User: The target is a YdhG-like domain-containing protein from Portibacter.

Target sequence: MAMKKYNSVEDYFADQTGIHLEILNKIKDLILEEAPRAKSAISYGMPSYTLGKVIAGMYSYKNHVSFYPFEGTLVEKYQDQLEGYKCLKGTIQLDIKKEFPEEIIRQIVKDKLKMINA

Starting binder: SDLRKALKKELKDTKKDVKKAKRLFKKAKKLSSGSSKQKKLLKKSATLLKDAAIIVQEARPGAKNKGDQELLKFIKPLKKKVKAARKEVKAYMQ

Here is the predicted structure of the unmutated complex.
Amino acid sequence: MAMKKYNSVEDYFADQTGIHLEILNKIKDLILEEAPRAKSAISYGMPSYTLGKVIAGMYSYKNHVSFYPFEGTLVEKYQDQLEGYKCLKGTIQLDIKKEFPEEIIRQIVKDKLKMINA
Amino acid sequence: SDLRKALKKELKDTKKDVKKAKRLFKKAKKLSSGSSKQKKLLKKSATLLKDAAIIVQEARPGAKNKGDQELLKFIKPLKKKVKAARKEVKAYMQ
């Protein structure tokens, strides 16, 4: 599988539609609400947000949007509250057929920012 | 980069999970065929390998997109190990 090359997160998002785009925008909005000065870039083929250090990445797949906080301890901490979603080490697969778990994702972002700022 | 470090750590953890899956498979093969304990260990081994396959499948295209040859050198043998182990466990469970 070859990743399409994008010059910016904006270009990546412009290529997305429907529920996938809705989920991507919700993740973006949460990150920017918690870290208004976060910078965006395409890194390793995926959209990512940084504030000196990486906050999170995301990537759209056929049946889910993957959310990458790049910290396995955060996924482990919240996985019991993410029943119905596939959790890997460092990844939460946000199934497009399920309601977006806004409060859990926001809390993960907040915790990640604490780690960055510590 | 910080994202590169995070990806590398995830792949190292995945390598450990593949080793664990192989140990569970060996242990399961020593148990009574069809026992509840054997089935549990086989399922756990298969799940670890399935998750490892997903992690590797997602990491390789990103490393190629970046042109990160050192990360690709880590991914390539891990991908082969996961594929072989997963095939072996699936065949045994059929």
């Amino acid at each position: 599988m070859a990743m399409k090359k994008y010059n910016s997160v904006e270009d990546y998002f412009a290529d997305q539609t429907g529920i996938h785009l809705e989920i991507l925008n919700k993740i973006k909005d949460l990150i920017l609400e918690e870290a208004p000065r976060a910078k965006s870039a395409i890194s390793y083929g995926m959209p990512s947000y940084t504030l000196g250090k990486v906050i999170a990445g995301m990537y759209s797949y056929k049946n889910h949007v993957s959310f990458y906080p790049f910290e396995g301890t955060l996924v482990e901490k919240y996985q019991d509250q993410l029943e119905g979603y596939k959790c890997l080490k460092g990844t939460i697969q946000l199934d497009i057929k399920k309601e977006f778990p806004e409060e859990i994702i926001r809390q993960i972002v907040k915790d990640k920012l604490k780690m960055i700022n510590a | 980069s910080d994202l590169r470090k995070a990806l590398k750590k995830e792949l190292k953890d995945t390598k450990k999970d593949v080793k664990k899956a192989k140990r569970l498979f060996k242990k399961a093969k020593k148990l009574s065929s069809g026992s509840s304990k054997q089935k549990k260990l086989l399922k756990k081994s298969a799940t670890l390998l399935k998750d490892a396959a997903i992690i590797v499948q997602e990491a390789r295209p990103g490393a190629k997109n970046k042109g990160d040859q050192e990360l690709l050198k880590f991914i390539k043998p891990l991908k082969k190990k996961v594929k072989a182990a997963r095939k072996e466990v699936k065949a045994y469970m059929q």

Every structure and binding outcome here is computed rather than measured.

The first trial is L7V. Leu7, in the binder's first helix, rests against the target's Tyr44 and Phe70. Would this edit hurt the binder's grip?

Model: Yes, predicted binding is far weaker, and the model finds no convincing complex. Valine is shorter and less suited to helices, so it probably cannot fill the space by those rings. The starting design remains the parent sequence.

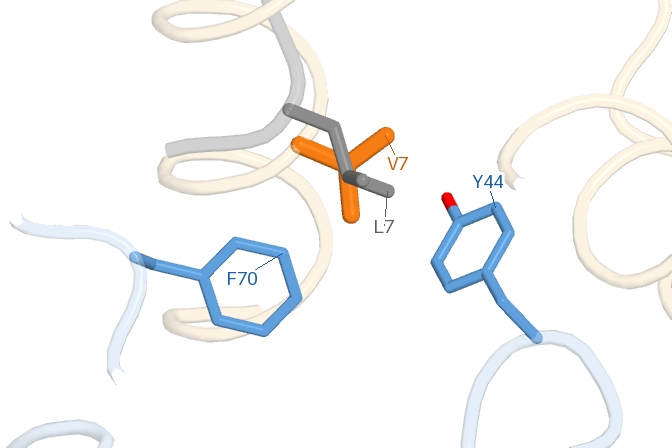
L7V beside the target's Tyr44 and Phe70, with the old side chain gray, the new one orange and target residues blue. Here and below, any dashes link polar atoms that lie close in one sampled model; the text follows the consensus of the predictions, so the two can differ.

User: The binder's Glu10 only grazes the target's Lys89, Gly90 and Thr91. Is E10Q better, worse or equivalent?

Model: Better, by prediction. Gln10 lies against the target's Phe70 and hydrogen-bonds to Thr91 and the Lys89 backbone. A neutral amide can donate hydrogen bonds and is easier to bury than a carboxylate, which likely explains the gain. E10Q joins the parent sequence.

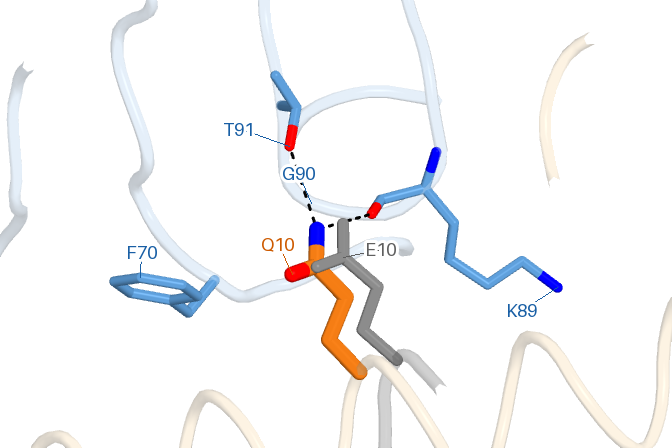
E10Q with the target's Phe70, Lys89, Gly90 and Thr91.

User: Lys66, in the binder's second helix, leans on the target's Tyr44. How should K66L rank against the parent sequence?

Model: Below it in predicted binding. Leu66 still meets Tyr44, but the binder's Asn65 loses its hold on the target's Gly45, including a backbone hydrogen bond. The branched side chain may shift the local fit. Lys66 stays.

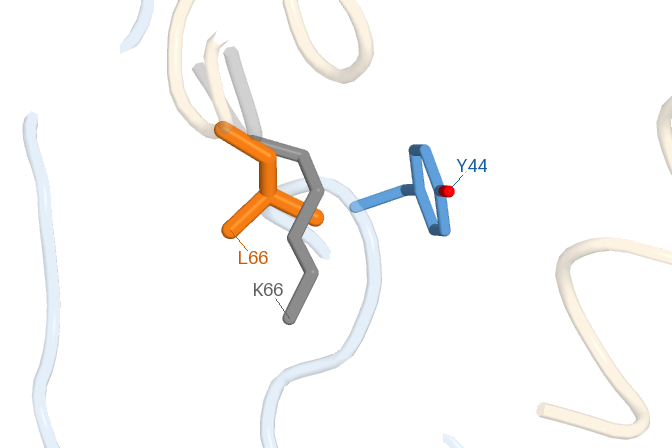
K66L next to the target's Tyr44.

User: How do A6V and D13Y together affect recognition? The binder's Ala6 contacts the target's Phe70, while Asp13 hardly reaches Lys89.

Model: Predicted recognition is essentially the same. Val6 keeps the Phe70 contact and Tyr13 settles against Lys89, but the binder's Gln10 leaves Phe70 and Ile55 leaves Lys89. Gains and losses may cancel, and neither edit is kept.

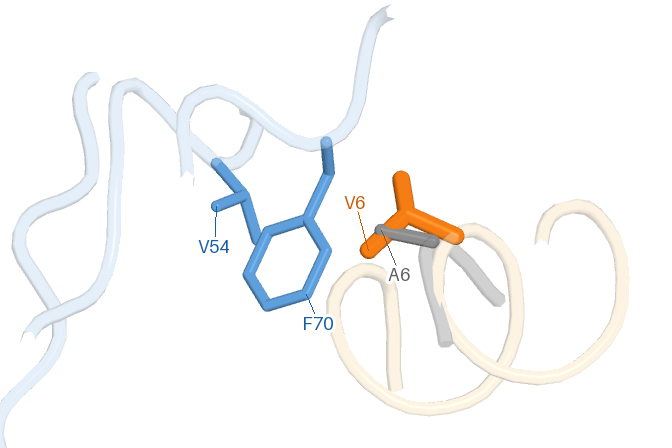
A6V near the target's Val54 and Phe70.

User: Would E58L with L71F weaken the grip? The binder's Glu58 touches the target's Tyr61 and hydrogen-bonds to Ser66, Tyr68 and Gln93. Leu71, in the binder's third helix, brushes the target's Tyr44.

Model: Yes, greatly, according to the prediction. Leu58 meets the target's Met46 and Tyr68, and Phe71 meets Tyr44, but position 58 loses its hydrogen bonds. Stranding those polar partners is a plausible cause, though L71F may contribute. Both edits are dropped.

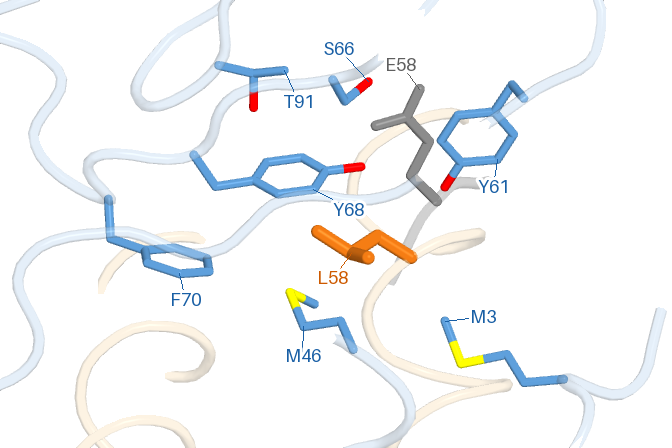
E58L among the target's Met46, Tyr61, Ser66 and Tyr68.

User: Evaluate D2W, L7M and D68A together. The binder's Asp2 touches the target's Lys53 and hydrogen-bonds to the Val54 backbone. Leu7 and the binder's loop residue Asp68 both contact the target's Tyr44, Asp68 with a hydrogen bond.

Model: A far worse binder is predicted. Trp2 moves to the target's Gly52 and Lys53, Met7 trades Tyr44 for Phe70, and Ala68 touches Tyr44 without bonding to it. A looser hold on Tyr44 may be responsible, but the edits cannot be separated. None is kept.

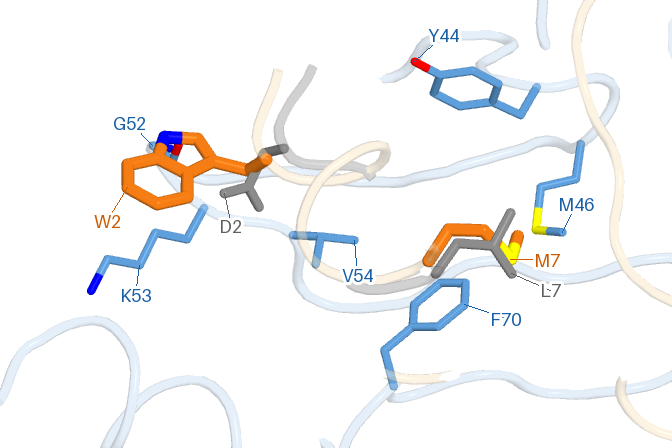
D2W and L7M with the target's Tyr44, Gly52, Lys53, Val54 and Phe70.

User: Where does D51K with I55R and L71M rank? The binder's Asp51 forms a salt bridge with the target's Lys86 and touches Leu88. Ile55 sits against the target's Leu88 and Lys89, and Leu71 skims Tyr44.

Model: Far below the parent sequence, with no reliable binding arrangement predicted. Removing a salt bridge and placing positive charges beside the target's lysines probably causes repulsion, although no edit is tested alone. All are discarded.

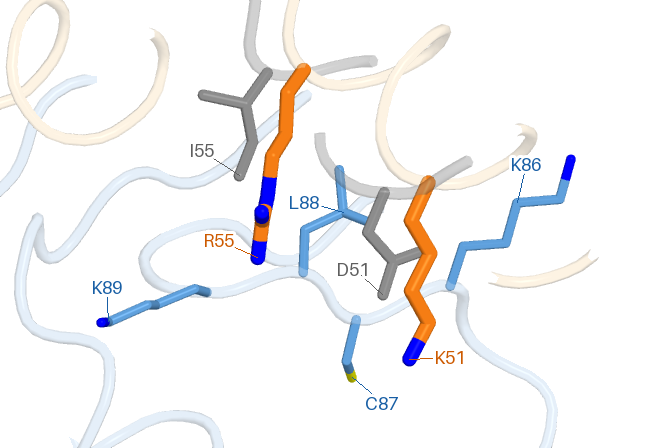
D51K and I55R by the target's Lys86, Leu88 and Lys89.

User: What does E58D do to recognition? It shortens the binder's glutamate that contacts the target's Tyr61, Ser66, Tyr68 and Gln93.

Model: Recognition looks about the same in the prediction. Asp58 hydrogen-bonds to the target's Tyr61 and Tyr68, suggesting that a shorter carboxylate can still satisfy this site. The parent sequence keeps Glu58.

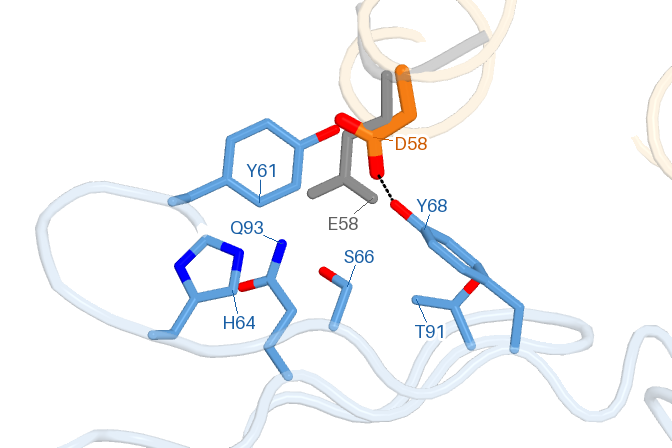
E58D facing the target's Tyr61, Ser66, Tyr68 and Gln93.

User: Would S1F, E58W and P61V together hurt binding? The binder's Ser1 lightly touches the target's Ser43 and Tyr44, Glu58 bonds to Ser66, Tyr68 and Gln93, and Pro61 rests on Met3.

Model: Yes, predicted binding falls sharply, and no trustworthy complex emerges. Tryptophan may crowd the polar site that accepts either acid, but the other edits could also matter. The parent sequence is unchanged.

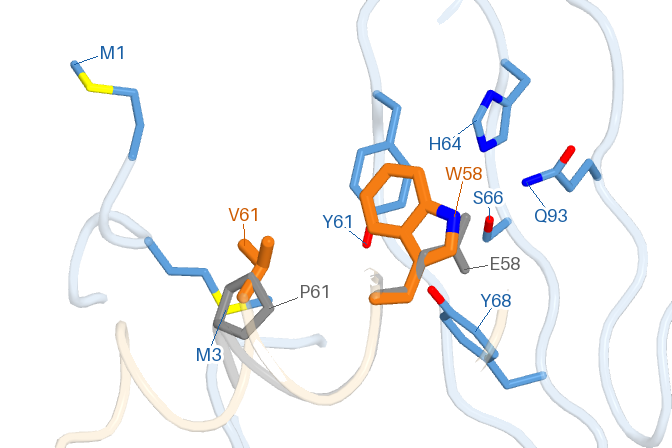
E58W and P61V, laid onto the earlier design's pose, near the target's Met3, Tyr61, Ser66, Tyr68 and Gln93.

User: Evaluate E58N alone, which replaces the same binder glutamate beside the target's Tyr61 and Tyr68.

Model: A worse binder, by prediction. Asn58 scarcely reaches either tyrosine, and the binder's Gln10 slips off the target's Phe70. Asparagine is about the size of the tolerated aspartate, so the negative charge, which strengthens hydrogen bonds from hydroxyls, seems to matter. Glu58 stays.

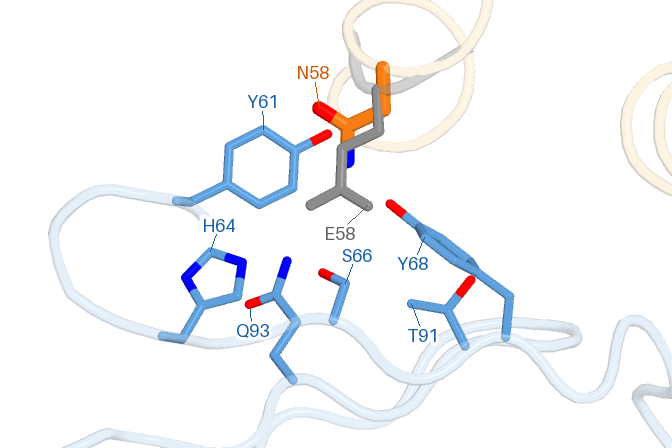
E58N near the target's Tyr61 and Tyr68.

User: How does P61D with G62A rank? In the binder's second helix, Pro61 contacts the target's Met3, and Gly62 has only marginal contact with Met3 and Tyr44.

Model: Above the parent sequence in predicted binding. Asp61 keeps the Met3 contact, and Ala62 now nestles against Tyr44. Replacing proline and glycine may steady the helix while the added methyl fills a gap, though neither edit can take sole credit. Both are carried forward.

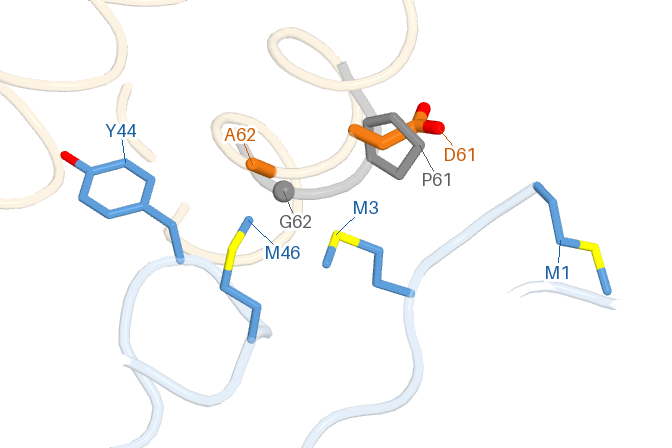
P61D and G62A beside the target's Met3 and Tyr44.

User: How do D2P, K8L and K9H affect recognition? The binder's Asp2 now only skims the target's Gly52, Lys53 and Val54. Lys8 has no lasting target contact, and Lys9 forms a salt bridge with the target's Glu71.

Model: Predicted recognition improves. Pro2 rests on the target's Lys53, His9 hydrogen-bonds to Glu71, and Leu8 stays clear of the interface. The binder's Ala6 also reaches the target's Val54, although Asp13 comes near the like-charged Glu71. Proline may help by stiffening the start of the helix, but the edits are not isolated. All enter the parent sequence.

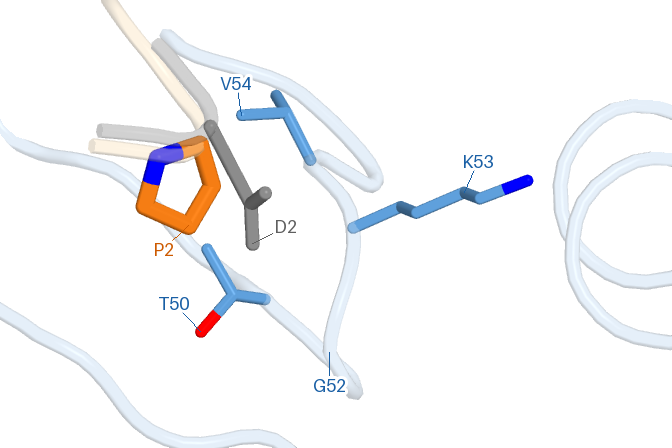
D2P with the target's Gly52, Lys53 and Val54.

User: Would P2M with Q10E loosen the grip? The binder's Pro2 touches the target's Lys53, while Gln10 contacts Phe70 and bonds to Thr91 and the Lys89 backbone.

Model: Yes, a large loss is predicted. Met2 spreads over the target's Thr50, Gly52 and Lys53, but Glu10 loses the hydrogen bonds and hardly meets Phe70. This fits the earlier advantage of glutamine, though P2M may add to the loss. Neither is kept.

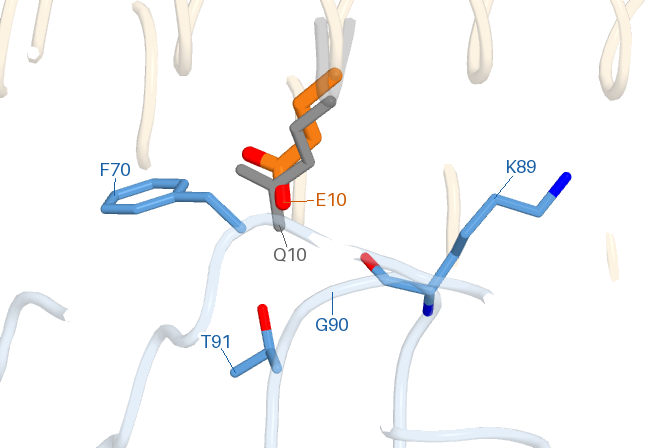
Q10E by the target's Phe70, Lys89, Gly90 and Thr91.

User: Evaluate D13M, A62M and A63M together. The binder's Asp13 touches the target's Lys89 and lies near Glu71. Ala62 sits against the target's Tyr44, which Ala63 just brushes.

Model: A much worse binder in the model. Met13 keeps the Lys89 contact, Met62 reaches the target's Met3, Tyr44 and Met46, and Met63 meets Tyr44. However, the binder's Leu7 loses both Tyr44 and Phe70. The added bulk may push it away, so new contacts come at the expense of central ones. The edits are dropped.

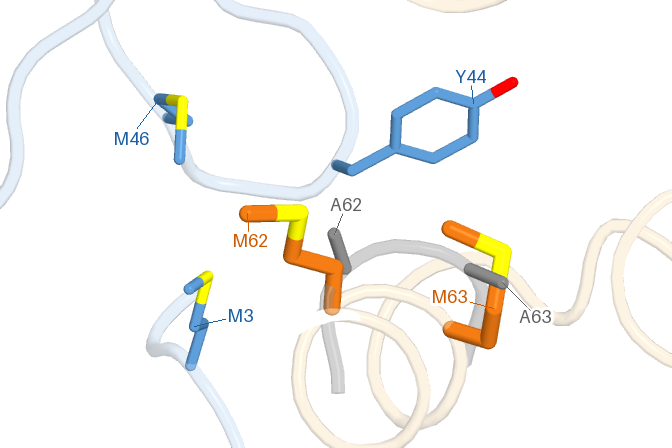
A62M and A63M around the target's Met3, Tyr44 and Met46.

User: Where does Q10D with I54A and E58Q rank? The binder's Gln10 engages the target's Phe70, Lys89 and Thr91, Ile54 leans on Leu88, and Glu58 touches Tyr61 and bonds to Tyr68.

Model: Far below the parent sequence, as no credible complex is predicted. The variant gives up a hydrogen-bond donor, a hydrophobic side chain and a negative charge at once, and any of these could matter. None is adopted.

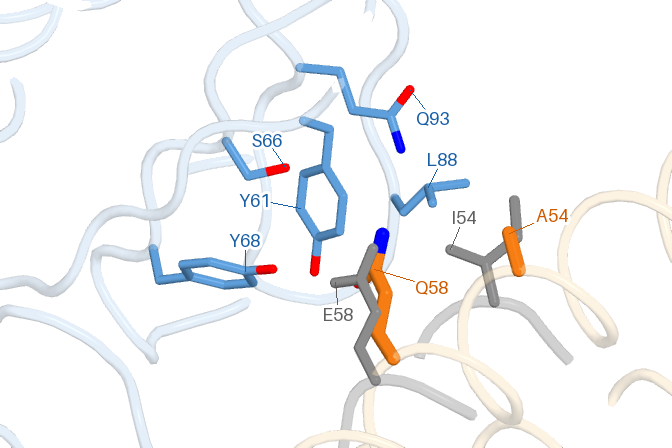
E58Q and I54A near the target's Tyr61, Tyr68 and Leu88.

User: What do D13W, D17E and I55W do to recognition? The binder's Asp13 touches the target's Lys89 near Glu71, Asp17 forms a salt bridge with Lys89, and Ile55 contacts Leu88 and Lys89.

Model: Predicted recognition suffers greatly. Trp13 moves to the target's Gly72 and Thr73, Trp55 moves to Tyr68 and Phe70, and Glu17 loses the salt bridge. The binder's Gln10 swaps its hydrogen bonds for others to the backbone of the target's Glu71 and Gly72. The large rings may force a poorer fit, and the edits are discarded.

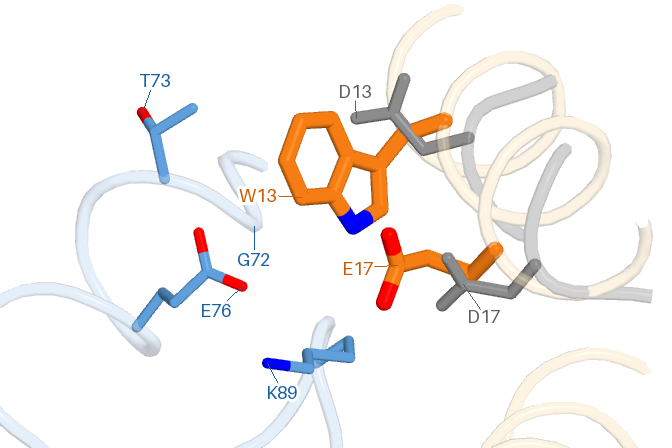
D13W and D17E with the target's Gly72, Thr73 and Lys89.

User: Which design is best overall?

Model: The one carrying D2P, K8L, K9H, E10Q, P61D and G62A. It has a confidently modelled interface and is predicted to bind far better than the starting design.

Final sequence: SPLRKALLHQLKDTKKDVKKAKRLFKKAKKLSSGSSKQKKLLKKSATLLKDAAIIVQEARDAAKNKGDQELLKFIKPLKKKVKAARKEVKAYMQ

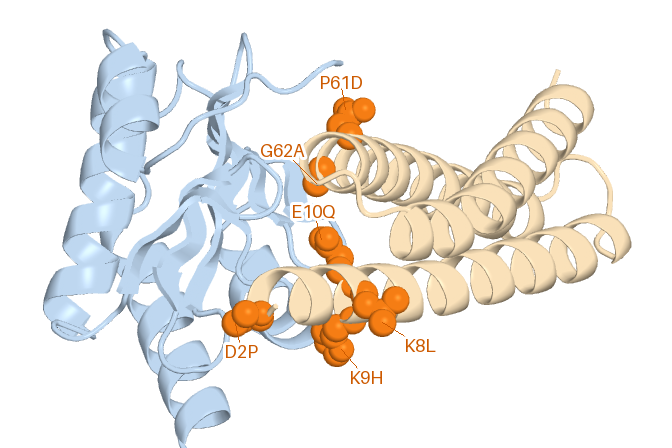
The final complex, with the target pale blue, the binder pale orange and side chains that differ from the start as orange spheres.

User: What does this target want from a binder?

Model: The predictions favor a snug hydrophobic fit over the target's Tyr44 and Phe70, supplied by the binder's Leu3, Ala6 and Leu7. The binder's Ala62, Lys66 and Asp68 also surround Tyr44, while Asn65 bonds to the nearby target backbone.

Single edits give the clearest guidance for the binder: leucine over valine at 7, glutamine over glutamate at 10, lysine over leucine at 66, and either acid over asparagine at 58, facing the target's Tyr61 and Tyr68.

Less directly, the predictions favor the binder's acidic Asp17 and Asp51 opposite the target's Lys89 and Lys86, and its aliphatic Ile54 and Ile55 against Leu88. Pro2, Leu8, His9, Asp61 and Ala62 are supported only as parts of combined edits. The combinations also argue against positive charges at binder positions 51 and 55, hydrophobic residues at 58, and bulky side chains at 55, 62 and 63.